Mutating a minibinder against DsrH

The starting design is an 89-residue helical minibinder that rests its first, second and fourth helices on DsrH, a bacterial intracellular sulfur oxidation protein. None of these binders has been made or tested; all structures and binding effects are predictions.

Target sequence: MLHTINKSSFERNSLKSCLNTIDDTSVVLLIEDGVISAAKNTNAPMIADLAAQGRVYALQGDVEARGISSKLADNIKLVDYAGFVDLVVEHGTAVSWV

Starting design: SNEGDTPAEKRRKARLFLRMLRTLIRRYKEKLRRDPNLSERKRRRFEREIRLIERFIKREGGKSWDEMLNALPNYGLSDYLQFFRILHQ

Computed backbone of the complex, before any changes:
Amino acid sequence: MLHTINKSSFERNSLKSCLNTIDDTSVVLLIEDGVISAAKNTNAPMIADLAAQGRVYALQGDVEARGISSKLADNIKLVDYAGFVDLVVEHGTAVSWV
Amino acid sequence: SNEGDTPAEKRRKARLFLRMLRTLIRRYKEKLRRDPNLSERKRRRFEREIRLIERFIKREGGKSWDEMLNALPNYGLSDYLQFFRILHQ
Repeated sequence: MLHTINKSSFERNSLKSCLNTIDDTSVVLLIEDGVISAAKNTNAPMIADLAAQGRVYALQGDVEARGISSKLADNIKLVDYAGFVDLVVEHGTAVSWV
Repeated sequence: SNEGDTPAEKRRKARLFLRMLRTLIRRYKEKLRRDPNLSERKRRRFEREIRLIERFIKREGGKSWDEMLNALPNYGLSDYLQFFRILHQ
């Protein structure tokens, strides 16, 4: 299952709630302000274990728009248009955490 | 943007949305053809999505952006508008 998170952990508990309910086959895609949670010196430790499993993605356009490309935590996978399409095909219907 | 969509912006969105749908079809078909471990449940899902998207493109692909948006629920494709919005804000 594909989980999309569009709010930072400073703004909402959405990421924490998602992590508490996520199953072993699911992945997380950070979009919009949600990409801020993947920056170093933020709540990146919250996702560190999932990222180490290769299960945390961030939308490249949103990372670039917020100027955090050089500040991303380790093991965050950037996806562009094609990468997002592949996530939808593989994981199906997205669950949006707002 | 604080501006509503101009006719040119609507034409661009229609073109990009159709491109996204065609990309999805290609990736679904590639998986059906090349993945030996594809479950029967995923196989049926991919075949259904391909069928619905191809029907939408055939019947609605020459119409305006507003007409496409109004038609999407009739094909069960409304979720793809959310994906498009994520990509093309």

On binder helix 1, T23 and L24 lie against target V85, while binder Y28 and helix 2 residues R45 and F46 gather around target V89. Binder R27 forms a salt bridge with target D86, and binder K31 and K42 with target E90. On helix 4, F83, I86 and L87 surround target F84. Below, residues belong to the binder unless labelled as the target's, and the reference is the best design so far.

1. R19L and R27D replace helix 1 arginines that respectively graze target Y81 and pair with target D86. The variant is predicted to bind about as well, and the start remains the reference. L19 makes no steady contact, and in an altered pose D27 hydrogen-bonds to the backbone of target Y81, near like-charged target D80. The rearrangement may offset the lost salt bridge.

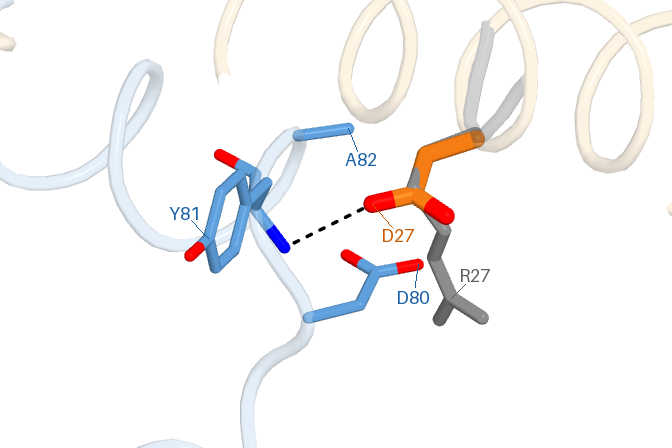
R27D near target D80, Y81 and A82, with the old binder laid onto the new pose (old side chain gray, new orange, target blue). The close-ups each come from a single predicted structure, whose polar contacts are dashed; a bond that most other predictions lack is treated as absent in the text.

2. L24F enlarges a helix 1 contact with target V85, and D79G removes a helix 4 side chain that brushes target T93. Predicted affinity goes up, and both mutations enter the reference. F24 spans target V85, V88 and V89, while G79 has no steady contact. Fuller coverage of these valines plausibly helps, though neither mutation is tested alone.

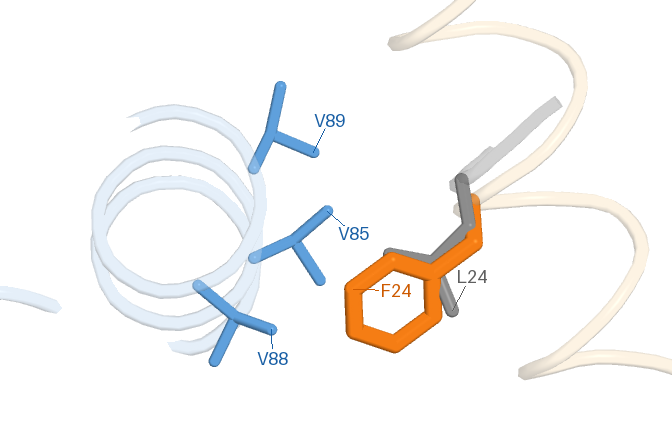
L24F with target V85, V88 and V89.

3. Y28L and L87V shrink the side chains on target V89 and on target Y81 and F84, respectively. The computed change in binding is negligible, so the reference stands. Both replacements keep those partners, suggesting that smaller nonpolar groups suffice here.

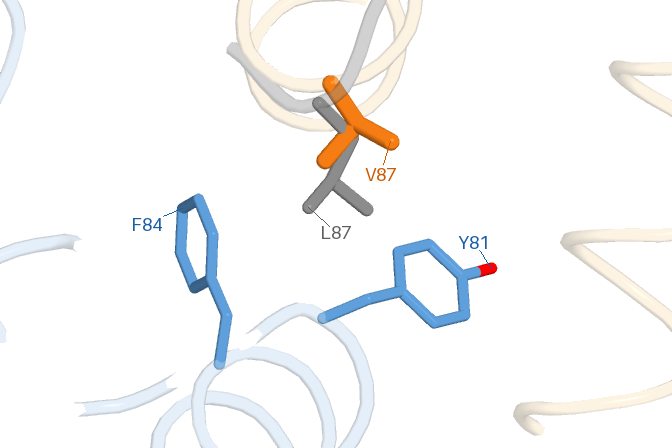
L87V beside target Y81 and F84.

4. R45M replaces an arginine hydrogen-bonded to the backbone of target V89 and E90, and L87Q replaces the leucine on target Y81 and F84. Following these mutations, the modelled complex shows greatly impaired binding, and neither is kept. M45 loses the hydrogen bonds, while Q87 holds a polar amide against the aromatic rings. Either could be costly.

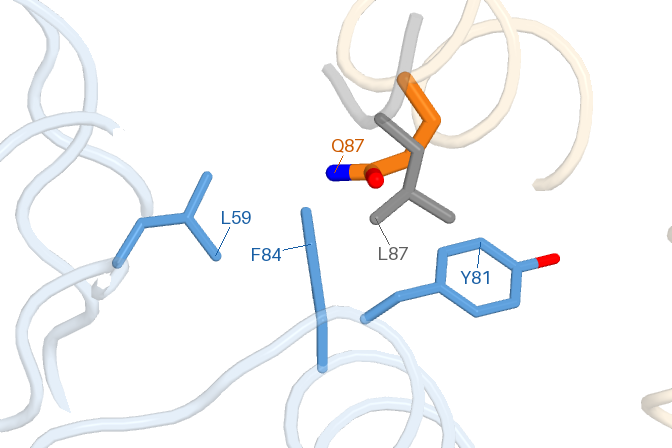
L87Q among target L59, Y81 and F84.

5. F83I and L87M alter helix 4, where F83 touches target F84, V88 and A94, and L87 touches target Y81 and F84. Swap them in and the binder is expected to bind much like the reference, which stays. Of those partners only target A94 is lost, so the ring at position 83 appears dispensable.

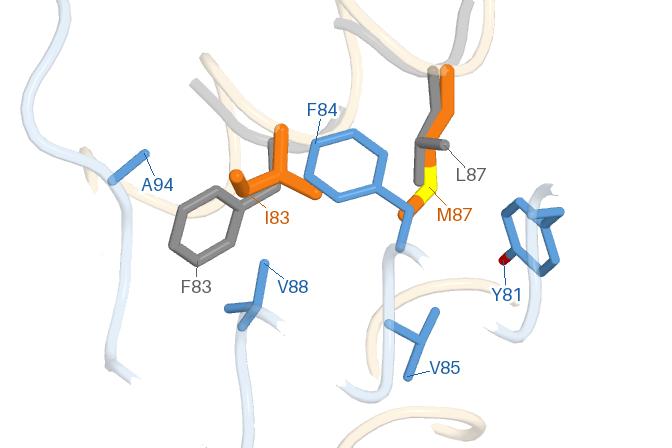
F83I and L87M with target Y81, F84, V85, V88 and A94.

6. F83D puts an acid in place of that same ring, and H88N replaces a histidine resting on target Y81. Against the reference, the pair is predicted to give a better binder, and both carry forward. D83 still touches target F84 and V88, reaches target T93 and hydrogen-bonds to the backbone of target A94. N88 makes no steady contact, and Y80 settles on target T93. The new hydrogen bond may repay the cost of placing a charge near nonpolar groups, although H88N could contribute.

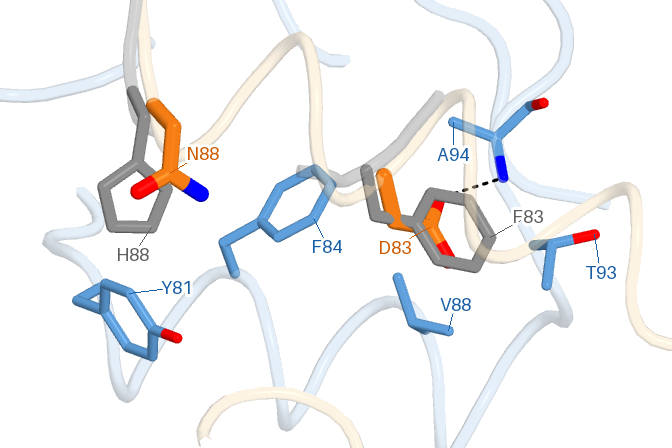
F83D and H88N with target Y81, F84, V88, T93 and A94.

7. Y80Q removes the helix 4 ring on target T93, and Q89R changes the terminal residue touching target E32. This variant's interface is predicted to bind far worse, and it is dropped. R89 gains a salt bridge with target E32, but Q80 only skims target T93 and R27 leaves target V89. Lost packing may outweigh a charge pair at the chain's end.

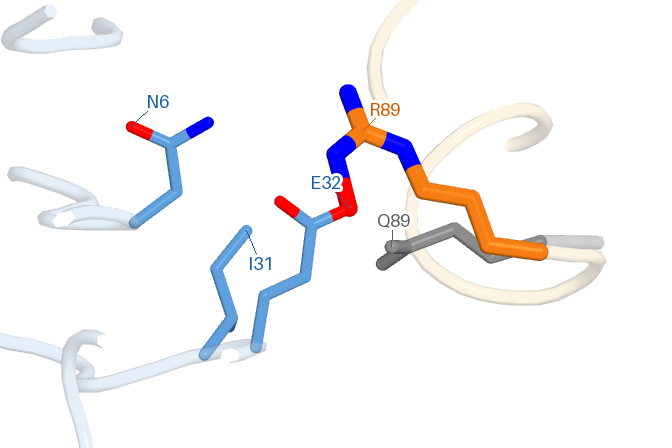
Q89R near target N6, I31 and E32.

8. K31F replaces a helix 1 lysine that now just grazes target V89, and L87F enlarges the leucine on target Y81 and F84. Predicted affinity goes down, and the reference holds. F31 lies on target V89 and F87 adds target L59, but Q82 loses its hydrogen bond to target S96. The extra bulk may nudge helix 4 out of place.

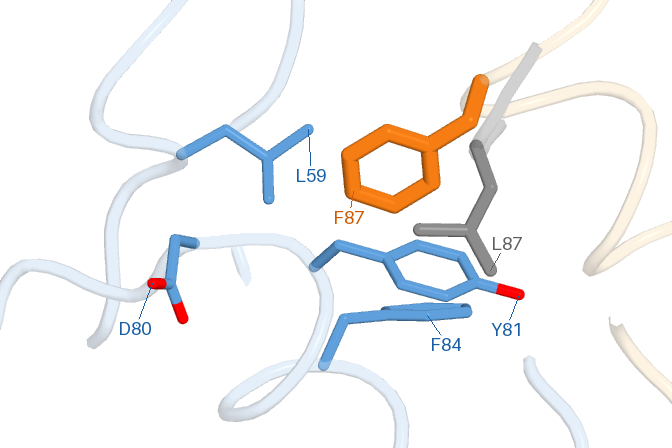
L87F with target L59, D80, Y81 and F84.

9. F46M replaces the helix 2 ring on target V89, and I86Y changes a residue nestled against target T4, I31 and F84. Computed binding shows a large decrease, so neither is kept. Those contacts persist and Y86 adds a hydrogen bond to target S96, so the contacts do not explain the loss.

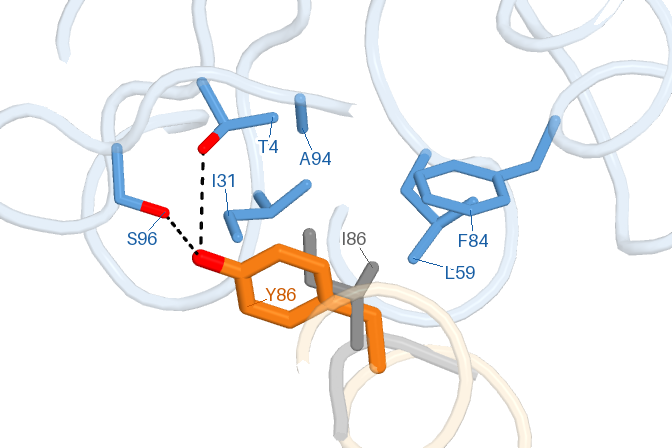
I86Y among target T4, I31, L59, F84, A94 and S96.

10. G79D restores aspartate where glycine brushes target T93, and D83L replaces the acid bonded to the backbone of target A94. Following the pair, the modelled complex shows impaired binding, and the reference stays. D79 finds no steady partner, L83 keeps only target F84 and V88, and Y80 leaves target T93. The missing backbone hydrogen bond is a likely contributor.

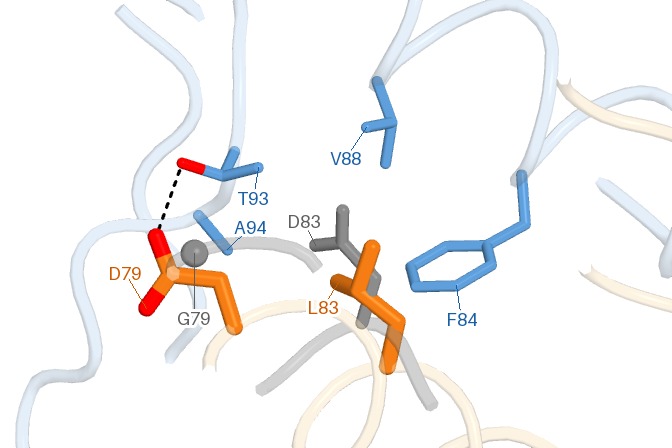
D83L and G79D with target F84, V88, T93 and A94.

11. G79W and D83L replace the same glycine near target T93 and the same acid at target A94. With these swapped in, the binder ends up far weaker in the prediction and is set aside. W79 covers target V88 and T93, but the backbone bond and the Y80 contact again disappear. Since trial 10 shares D83L, the steeper fall suggests that tryptophan crowds this spot.

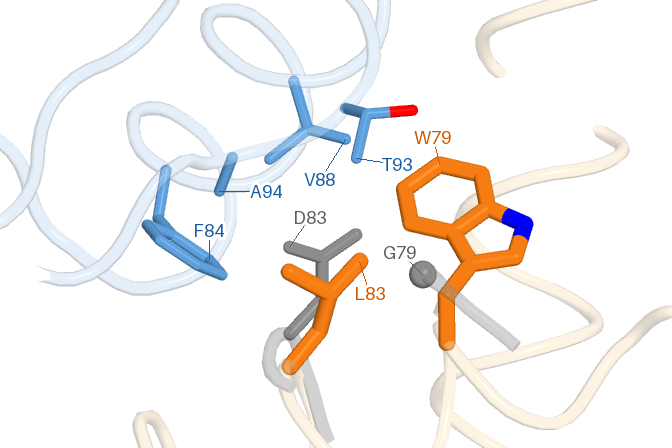
D83L and G79W with target F84, V88, T93 and A94.

12. L16K changes a helix 1 residue with no steady target contact, and L87M changes the leucine on target Y81 and F84. Against the reference, predicted binding is essentially unchanged, and neither carries forward. K16 stays unengaged, while M87 keeps both rings and adds target V85. Flexible, nonpolar methionine again seems an adequate substitute.

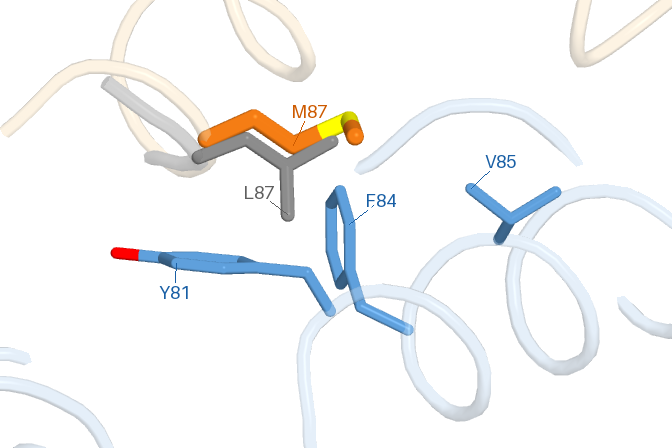
L87M beside target Y81, F84 and V85.

13. F24V shrinks the residue spanning target V85, V88 and V89, and D83L removes the acid bonded to target A94. The resulting interface is predicted to bind far worse, leaving the reference in place. V24 scarcely reaches the valines, T23 loses target V85, and leucine cannot make the hydrogen bond. Both helices probably lose grip.

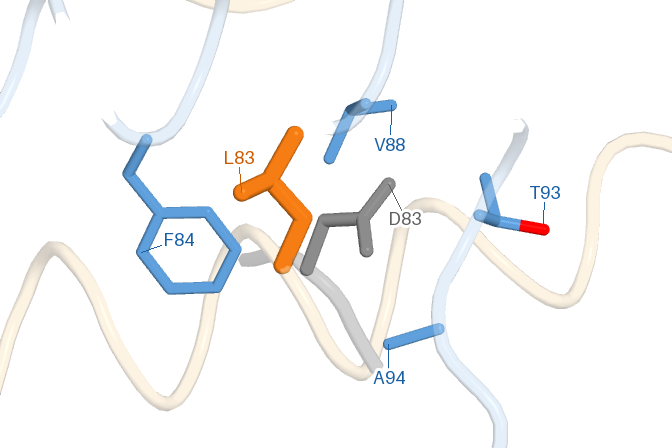
D83L with target F84, V88, T93 and A94.

14. M20F on helix 1 and G79D on helix 4 replace residues in glancing contact with target Y81 and T93, respectively. Predicted affinity drops sharply, and both are discarded. F20 meets target Y81 and V85, and D79 meets target T93. However, Y80 loses target T93, D83 loses target V88, and R45 loses its bond to target E90. The new contacts may displace more useful ones.

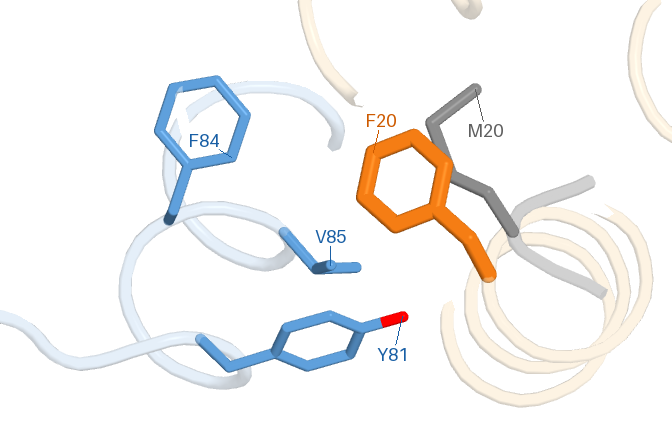
M20F near target Y81, F84 and V85.

15. F24K replaces the ring on the target valines, and R45K replaces the arginine bonded to the backbone of target V89 and E90. The computed change in binding is a large decrease, and the reference stands. K24 merely skims the valines, and K45 only grazes target G92. Lysine probably offers neither the ring's broad nonpolar face nor arginine's hydrogen-bonding reach.

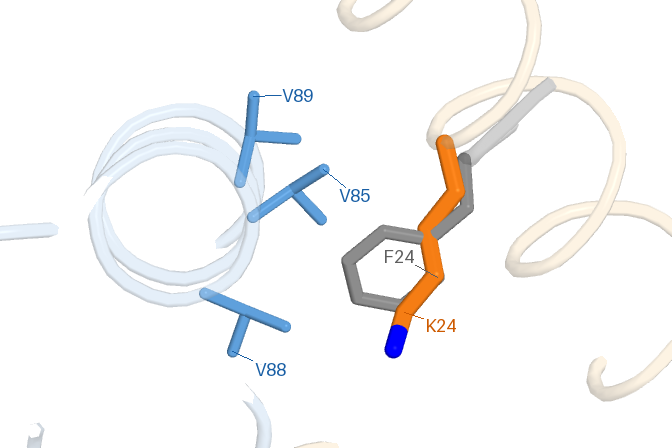
F24K with target V85, V88 and V89.

16. M20V shortens the methionine brushing target Y81, and F24V removes the ring over target V85, V88 and V89. Following these mutations, modelled binding is severely impaired, and neither is kept. V20 still brushes target Y81, whereas V24 largely loses the valines, making position 24 the likelier cause.

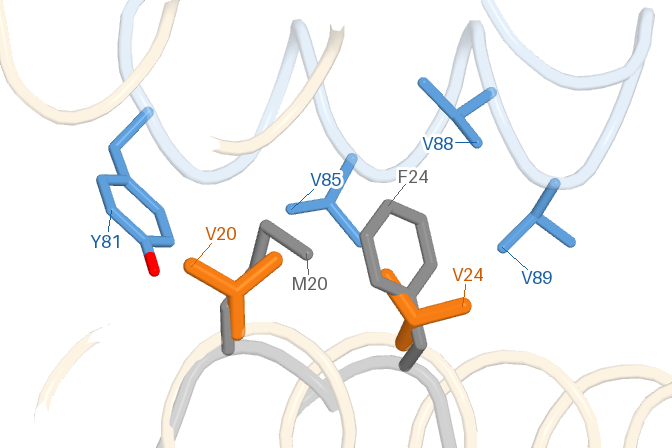
F24V and M20V with target Y81, V85, V88 and V89.

The best design is the reference from trial 6, carrying L24F, D79G, F83D and H88N. It is predicted to bind far better than the start, with a confidently modelled interface.

Final design: SNEGDTPAEKRRKARLFLRMLRTFIRRYKEKLRRDPNLSERKRRRFEREIRLIERFIKREGGKSWDEMLNALPNYGLSGYLQDFRILNQ

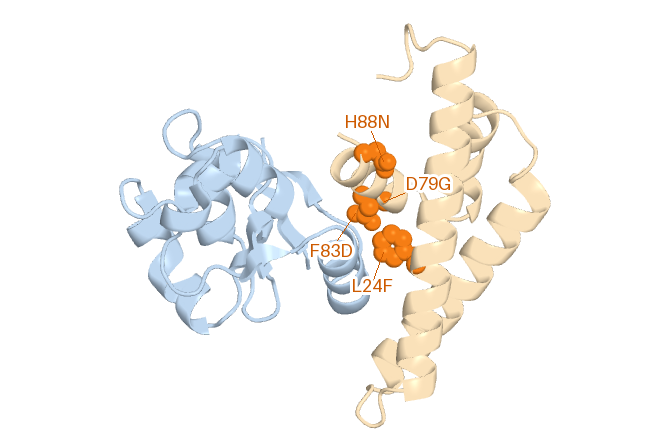
The final complex, with the target pale blue, the binder pale orange and side chains that differ from the start as orange spheres.

Against DsrH, the predictions favor covering the nonpolar face of the target helix and hydrogen-bonding to the backbone at and beyond its end. Because mutations come in pairs, individual preferences are inferences. They point to phenylalanine at binder position 24 over target V85, V88 and V89, arginine at 45 for the backbone of target V89 and E90, and aspartate at 83 for the backbone of target A94. They also favor glycine at 79, tyrosine at 80 on target T93, and a modest nonpolar residue at 87 on target Y81 and F84, with F46 and I86 retained. Predicted binding suffers in variants with a small or charged residue at 24, an acidic or bulky one at 79, or a polar or aromatic one at 87, and in those that gain contacts at the expense of the backbone hydrogen bonds.